# An antibody Fv against a Rhizobium DUF6455 family protein

Target, a DUF6455 family protein from Rhizobium: MSILNYFIRVNEHAMLLEAMTAKLGLTAHLEELPDHRNVMKRAGQRCLACSRPHDCADWLEDNDEPEQAPRFCRNRDLFARMRDQMLADQAAQNSL

Starting Fv, with heavy (HC) and light (LC) chains each numbered sequentially: VH: EVQLVESGGGLVQPGGSLRLSCAASEFQLSYNNESWVRQAPGKGLEWVSVIFFFGLPLYADSVKGRFTISRDNSKNTLYLQMNSLRAEDTGVYYCARAEEHRFLYWGQGTLVTVSS VL: DIQMTQSPSSLSASVGDRVTITCQASQDIGNYLNWYQQKPGKAPKLLIFDATKLRTGVPSRFSASGSGTDFTFTISSLQPEDIATYYCHQGLSPSATFGQGTRLEIK

Backbone model:
Amino acid sequence: MSILNYFIRVNEHAMLLEAMTAKLGLTAHLEELPDHRNVMKRAGQRCLACSRPHDCADWLEDNDEPEQAPRFCRNRDLFARMRDQMLADQAAQNSL
Amino acid sequence: EVQLVESGGGLVQPGGSLRLSCAASEFQLSYNNESWVRQAPGKGLEWVSVIFFFGLPLYADSVKGRFTISRDNSKNTLYLQMNSLRAEDTGVYYCARAEEHRFLYWGQGTLVTVSS
Amino acid sequence: DIQMTQSPSSLSASVGDRVTITCQASQDIGNYLNWYQQKPGKAPKLLIFDATKLRTGVPSRFSASGSGTDFTFTISSLQPEDIATYYCHQGLSPSATFGQGTRLEIK
Repeated sequence: MSILNYFIRVNEHAMLLEAMTAKLGLTAHLEELPDHRNVMKRAGQRCLACSRPHDCADWLEDNDEPEQAPRFCRNRDLFARMRDQMLADQAAQNSL
Repeated sequence: EVQLVESGGGLVQPGGSLRLSCAASEFQLSYNNESWVRQAPGKGLEWVSVIFFFGLPLYADSVKGRFTISRDNSKNTLYLQMNSLRAEDTGVYYCARAEEHRFLYWGQGTLVTVSS
Repeated sequence: DIQMTQSPSSLSASVGDRVTITCQASQDIGNYLNWYQQKPGKAPKLLIFDATKLRTGVPSRFSASGSGTDFTFTISSLQPEDIATYYCHQGLSPSATFGQGTRLEIK
């Protein structure tokens, strides 16, 4: 892989990770996590290892308000845990 | 509104070193890639380095091995350590934050002059 | 690196004139092209992103078009405050490349 192609790949994956986080409605919840920078650092490393950026881009375009990341996403389990925690926090807040 | 303020520029002899800093007005900007872009006197803009929010640094060939980009998240501050400076490194150094594929926020720049 | 060739390098025009600046990429960059305005002694300012989209607050006299390798930036009716250098920028690669700039002056 050429250095230019590697740079383009890195840039593309960074944007797809940001878009996926926003698409799943997790941006605000992530910013509330005490360790969010390290969470996103590790998420970025997983995403950079992903070989399916075009499938990810297509999925993002094809899905409007998804509740779950696609099964091929290497951050699928992370996003699921974040969403479960977000819903649990909302339920606790509503019961007060 | 994010405000970026560069500092650390000055006059230095060839072979010398400087460390530039870029302080941001807001904490917790988690997803912005941060870059240094320079401009020689009377010349155009030249990208120097970027650090991605997940910690990966990339460098222009002209500075690779001499410059090191780093970030202190606790201080919301971007750094550029410049070693083995050359006359052609002279210019105004801007820090910039990218949102997606574009530089949305720019500092006002700090002047670096490398001369005998 | 992706080379960005910007034309013209300088331009002199009268208030009210239509001004056109072009930018050509050495390879297909899709719509990942941005336009910046830099006034003397100031930092660059983003005007147009994704080849055609105006940043909020940018006057409607500014517009841009193109995709792939050929891009155009237009000021429909030049105003005195538009004196600046304009740069195109490819955002496909993080090794950002800028056009050499177009210095715009008022006659």

All structures and effects on binding described here were computed, not measured.

## LC CDR3 and HC CDR2 around target Phe7

The predicted effect of the first trial, LC Pro94 to Gly, was much weaker binding. The proline had rested against target Phe7 and Asn11, and with glycine the Fv could not be placed reliably. Glycine removes both a packing surface and a backbone restraint, and either loss may have mattered. The starting design remained the incumbent, the best design so far and the basis for the next change.

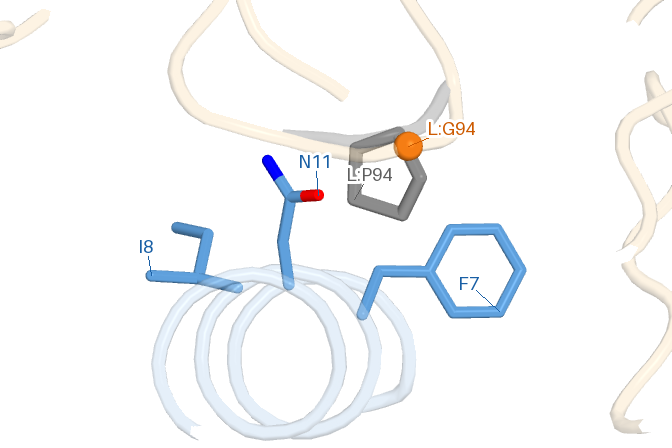
LC Pro94 to Gly overlaid on the earlier pose, with the old side chain in gray, the new residue in orange and target Phe7, Ile8 and Asn11 in blue. Dashes in these pictures mark polar contacts in a single prediction; some don't hold up in repeat predictions, and the text doesn't count them.

With HC Leu58 to Arg, the modelled association deteriorated sharply. Leucine had packed against target Phe7, whereas the variant had no dependable pose. A long, charged side chain was probably a poor substitute at this nonpolar contact.

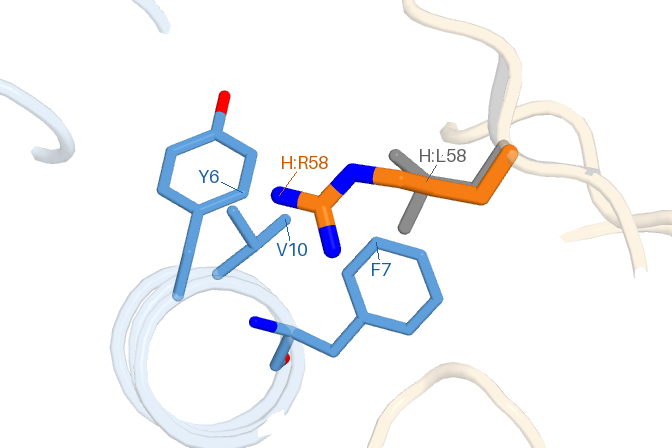
HC Leu58 to Arg overlaid on the earlier pose, with target Tyr6, Phe7 and Val10.

Once HC Tyr59 was changed to Ile, the Fv was predicted to bind about as before, and the incumbent stayed. Both side chains only grazed target Phe7. The backbone hydrogen bonds from LC Gly91 and LC Leu92 to target Asn11 disappeared at no evident cost, suggesting that they were not indispensable.

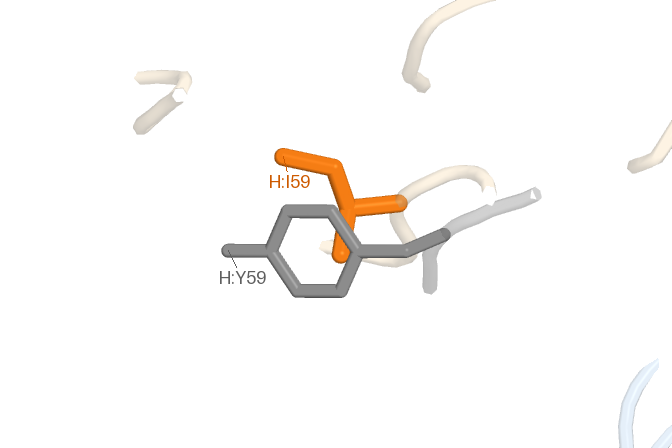
HC Tyr59 to Ile, with no target residue near enough to be drawn.

## HC CDR1 and target Glu31

The HC Leu29 to Phe variant was predicted to bind better and became the incumbent. Leucine had made no consistent contact, while phenylalanine reached target Glu31 and His36. Nearby, HC Tyr31 gained packing against target Thr27. The larger ring probably helped by extending the contact surface.

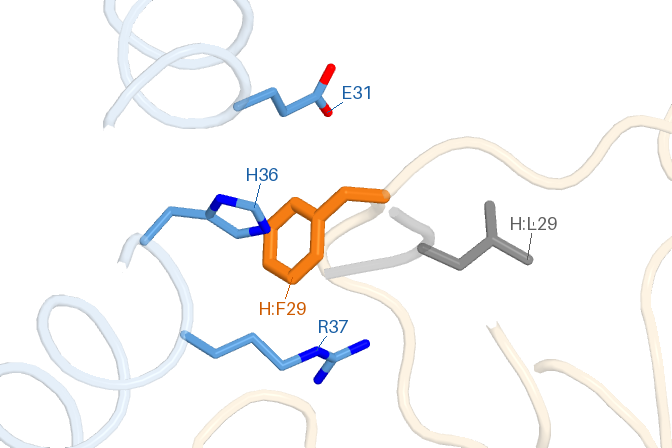
HC Leu29 to Phe, with target Glu31, His36 and Arg37.

## The loops around target Phe7 and Asn11

The next change was LC Ser93 to Thr, and the computed hold on the target was far looser. Serine had only brushed target Leu4, Phe7, Ile8 and Asn11, yet threonine left no reliable pose. Such light contacts do not explain the loss, although the added methyl group may have crowded or reshaped the loop.

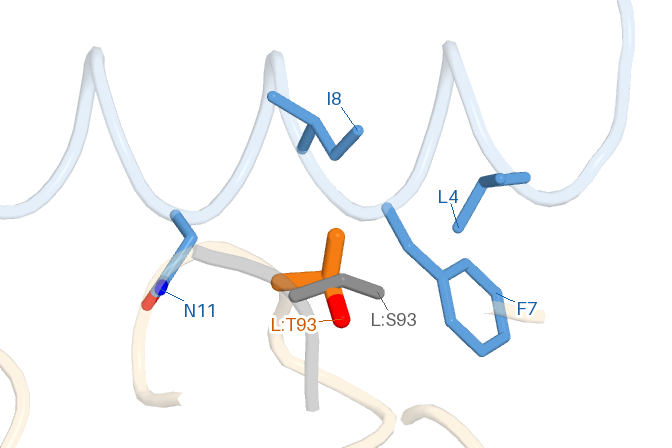
LC Ser93 to Thr overlaid on the earlier pose, with target Leu4, Phe7, Ile8 and Asn11.

The expected effect of HC His101 to Thr was much weaker binding. Histidine had formed a hydrogen bond to target Asn11 and lain against target Met15. The variant gave no trustworthy complex. Threonine can also form hydrogen bonds, but it may have been too short to serve both partners.

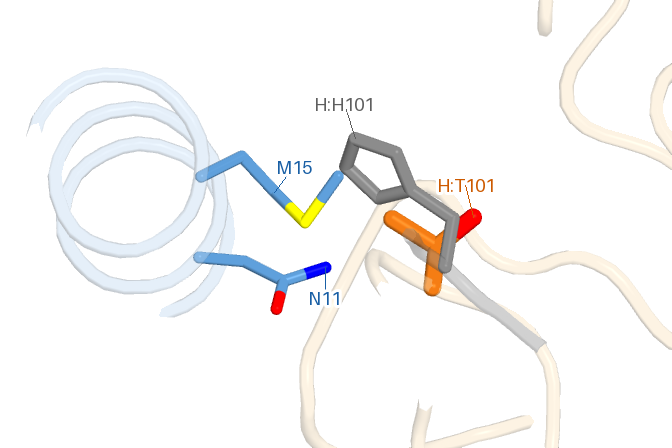
HC His101 to Thr overlaid on the earlier pose, with target Asn11 and Met15.

With HC Leu58 to Ile, the predicted association deteriorated severely. Leucine's contact with target Phe7 gave way to an uncertain placement of the whole Fv. Isoleucine is equally large and also nonpolar but branches closer to the backbone, so shape appeared to matter here.

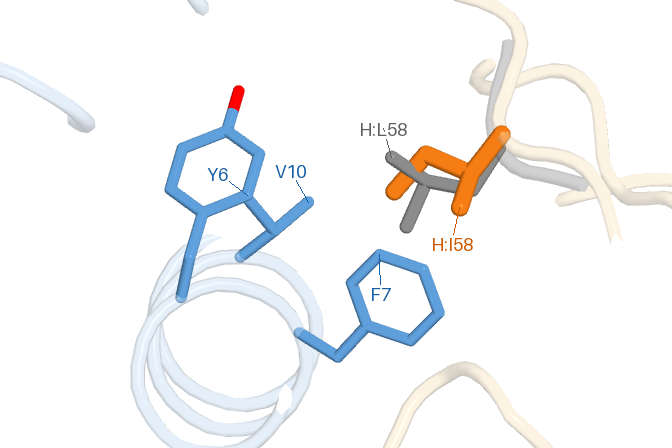
HC Leu58 to Ile overlaid on the earlier pose, with target Tyr6, Phe7 and Val10.

Once LC Pro94 was changed to Phe, the Fv was expected to bind far more loosely. No convincing pose emerged. A large aromatic group apparently could not reproduce the compact fit of proline against target Phe7 and Asn11.

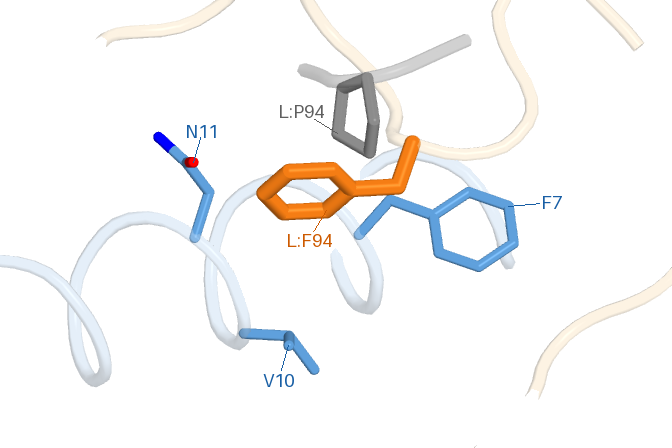
LC Pro94 to Phe, with target Phe7, Val10 and Asn11.

The HC Leu58 to Phe variant bound worse in the prediction. The new ring met target Tyr6 instead of Phe7, and the pose shifted. HC Phe52 traded target Ala14 for Phe7, HC Tyr31 traded target Thr27 for Leu17, HC Trp47 lost target Phe7, and HC Phe27 gained target His36. The extra bulk seemed to push the Fv into a less favorable arrangement.

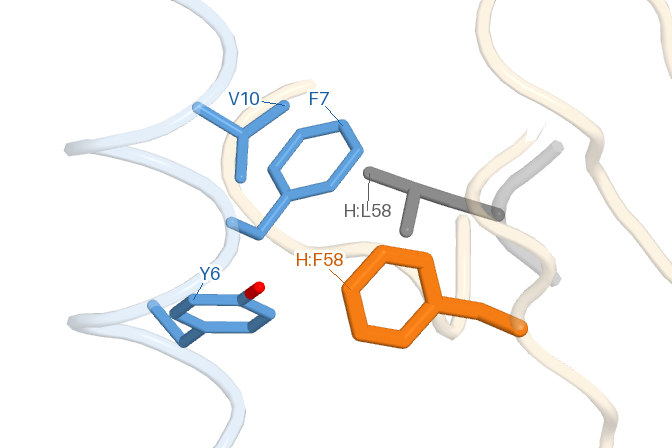
HC Leu58 to Phe, with target Tyr6, Phe7 and Val10.

For HC His101 to Asp, the modelled hold on the target was much looser. Where histidine had engaged target Asn11 and Met15, aspartate yielded no settled pose. Like threonine, it is shorter and has no ring, which suggests that the reach or shape of histidine mattered.

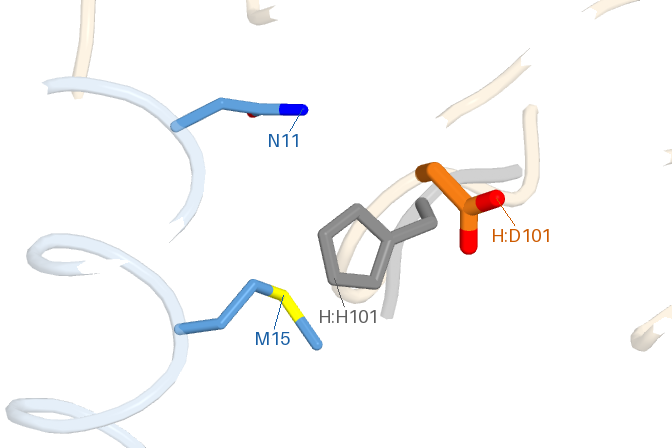
HC His101 to Asp overlaid on the earlier pose, with target Asn11 and Met15.

## HC aromatic residues along the target helices

The predicted effect of HC Phe52 to Tyr was stronger binding, and the change joined HC Phe29 in the incumbent. Tyrosine kept the packing against target Val10, Asn11 and Ala14 and added a hydrogen bond to that asparagine. HC Leu58 also picked up target Val10. The hydroxyl probably supplied a polar partner without disturbing the fit of the ring.

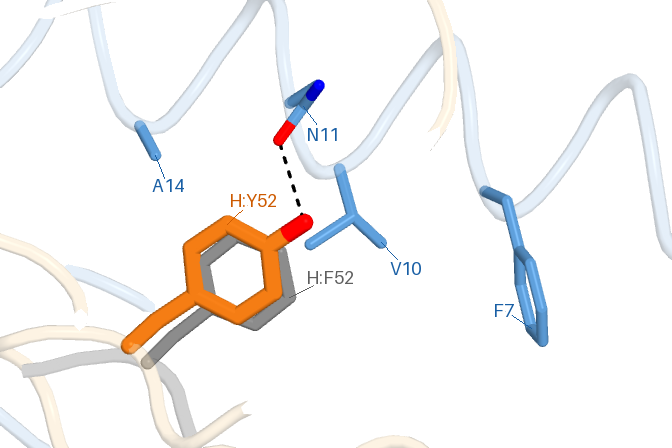
HC Phe52 to Tyr, with target Phe7, Val10, Asn11 and Ala14.

With HC Tyr31 to Phe, the computed association improved, and this variant became the incumbent. Both rings touched target Glu18, Thr21, Thr27 and Leu30, but phenylalanine also reached target Met40, restoring a contact seen in the starting design. Removing the hydroxyl may have let the ring settle better against the nonpolar leucine and methionine.

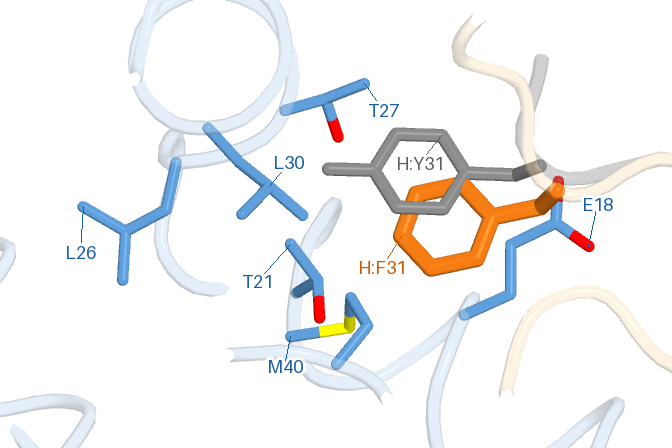
HC Tyr31 to Phe, with target Glu18, Thr21, Leu26, Thr27, Leu30 and Met40.

## LC CDR3 and the HC loops across the site

Once LC Gly91 was changed to Pro, the Fv was predicted to bind far more loosely. The glycine backbone had formed a hydrogen bond to target Asn11, and the variant could not be positioned with confidence. Because HC Tyr59 to Ile had shed that bond harmlessly, distortion of the loop by proline is the likelier cause.

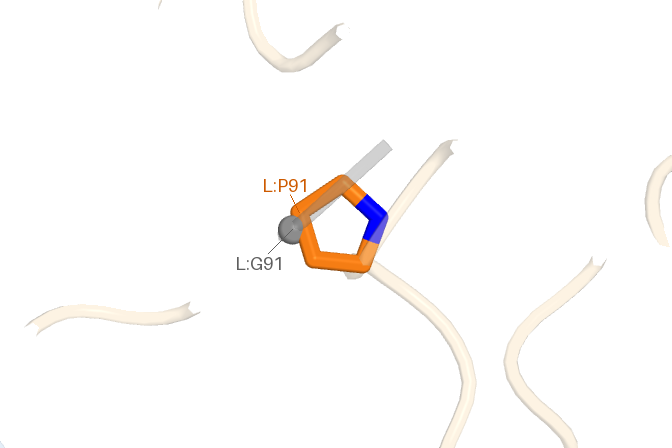
LC Gly91 to Pro, with no target residue near enough to be drawn.

The LC Pro94 to Phe variant, now made from the updated incumbent, was predicted to bind far worse. This time a pose formed, in which position 94 kept target Asn11 but lost Phe7. New contacts from HC Phe27 to target His36, HC Leu58 to target Tyr6 and LC Ser93 to target Phe7 evidently did not compensate.

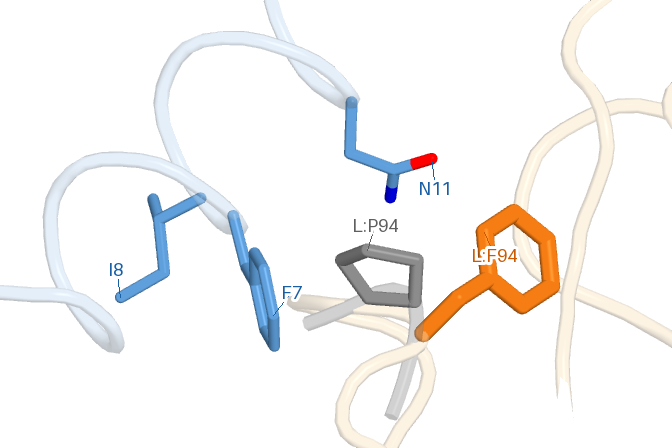
LC Pro94 to Phe, with target Phe7, Ile8 and Asn11.

The next change was HC Phe53 to Leu, and the expected hold on the target was much looser. The ring had covered target Ala14 and Leu17, whereas leucine gave no credible pose. This nonpolar patch may need the broader, flatter surface of an aromatic side chain.

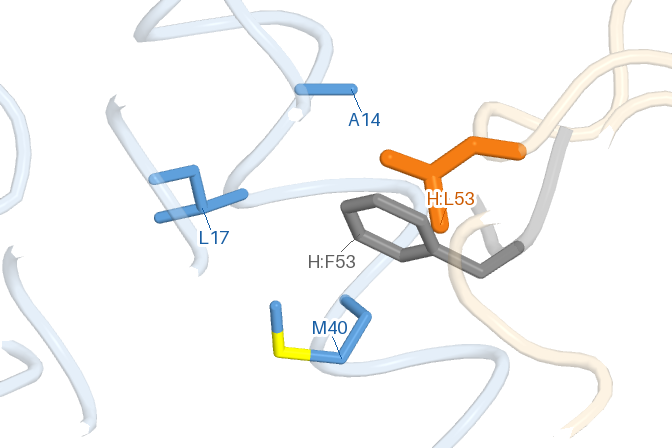
HC Phe53 to Leu, with target Ala14, Leu17 and Met40.

The computed effect of LC Pro94 to Leu was much weaker binding. Leucine lost target Phe7 and only skimmed Asn11, although LC Ser93 gained target Phe7 and Ile8, and HC Leu58 gained target Tyr6. Together with the glycine and phenylalanine trials, this pointed to a need for proline's particular geometry.

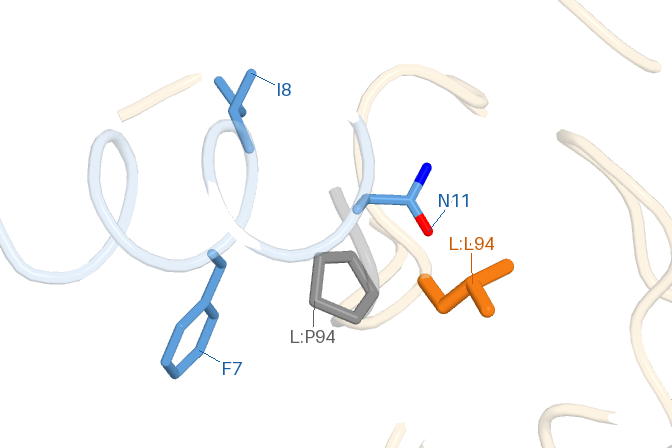
LC Pro94 to Leu, with target Phe7, Ile8 and Asn11.

With HC Phe29 to Tyr, the predicted association deteriorated greatly. By then phenylalanine made only slight contact with target Glu31, while tyrosine packed against target Glu18 and formed a hydrogen bond to it. HC Glu34 gained a salt bridge to target Arg37, HC Phe27 reached target Glu31, and HC Phe31 reached target Leu17. However, HC Trp47 lost target Phe7, and HC Tyr52 and HC Phe54 both lost target Ala14. That central packing was probably worth more than the new interactions.

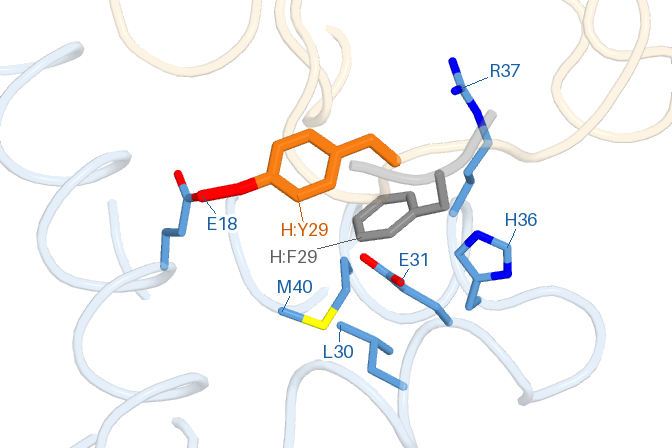
HC Phe29 to Tyr, with target Glu18, Leu30, Glu31, His36, Arg37 and Met40.

Once LC Ser95 was changed to Pro, the modelled Fv bound much more loosely. Serine had lain against target Phe7, but proline made no lasting contact. HC Trp47 also lost target Phe7, while target Asn11 lost its packing with HC Tyr52 and its hydrogen bond to the LC Gly91 backbone. HC Phe31 gained target Leu17 and HC Phe54 gained target Lys41, apparently too little in return. A second consecutive proline may have bent the loop out of shape.

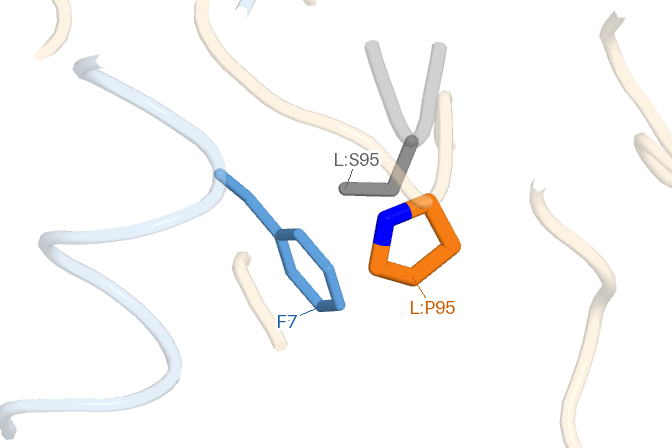
LC Ser95 to Pro, with target Phe7.

## The interface as a whole

The best design carried HC Leu29 to Phe, HC Phe52 to Tyr and HC Tyr31 to Phe. It was predicted to bind far better than the start, with a confidently modelled interface.

Final sequence: VH: EVQLVESGGGLVQPGGSLRLSCAASEFQFSFNNESWVRQAPGKGLEWVSVIYFFGLPLYADSVKGRFTISRDNSKNTLYLQMNSLRAEDTGVYYCARAEEHRFLYWGQGTLVTVSS VL: DIQMTQSPSSLSASVGDRVTITCQASQDIGNYLNWYQQKPGKAPKLLIFDATKLRTGVPSRFSASGSGTDFTFTISSLQPEDIATYYCHQGLSPSATFGQGTRLEIK

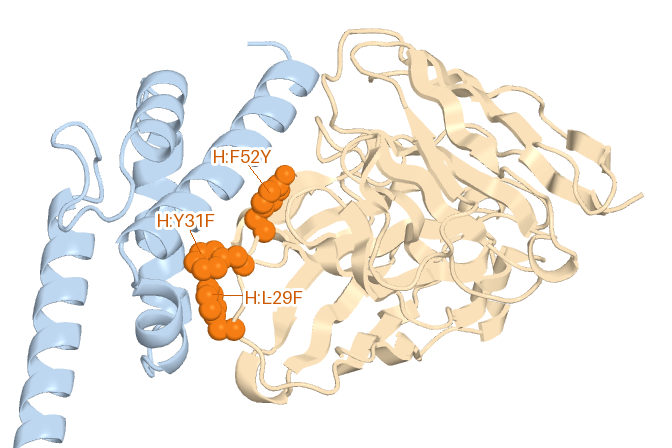
The whole final complex, with the target in pale blue, the binder in pale orange and the side chains that differ from the start as orange spheres.

The predictions favored aromatic side chains against this helical target. These were phenylalanine at HC 31 by target Leu30 and Met40, tyrosine at HC 52 with its hydrogen bond to target Asn11, and phenylalanine at HC 53 over target Ala14 and Leu17. HC Phe54, never varied, added packing against target Ala14, Gly44 and Leu48. Phenylalanine was also preferred at HC 29 and histidine at HC 101, although neither was a steady contact in the final complex.

Around target Phe7 and Asn11, the predictions favored keeping the existing shapes: leucine at HC 58, which shared target Phe7 with HC Trp47, and the loop formed by LC Gly91, Ser93, Pro94 and Ser95 with the untested LC Leu92. They argued against adding or removing a proline in that loop, threonine at LC 93, altered charge, branching or bulk at HC 58, and smaller side chains at HC 53 or HC 101. An added hydroxyl was favored where it made a hydrogen bond while preserving the central packing, and disfavored where that packing was lost.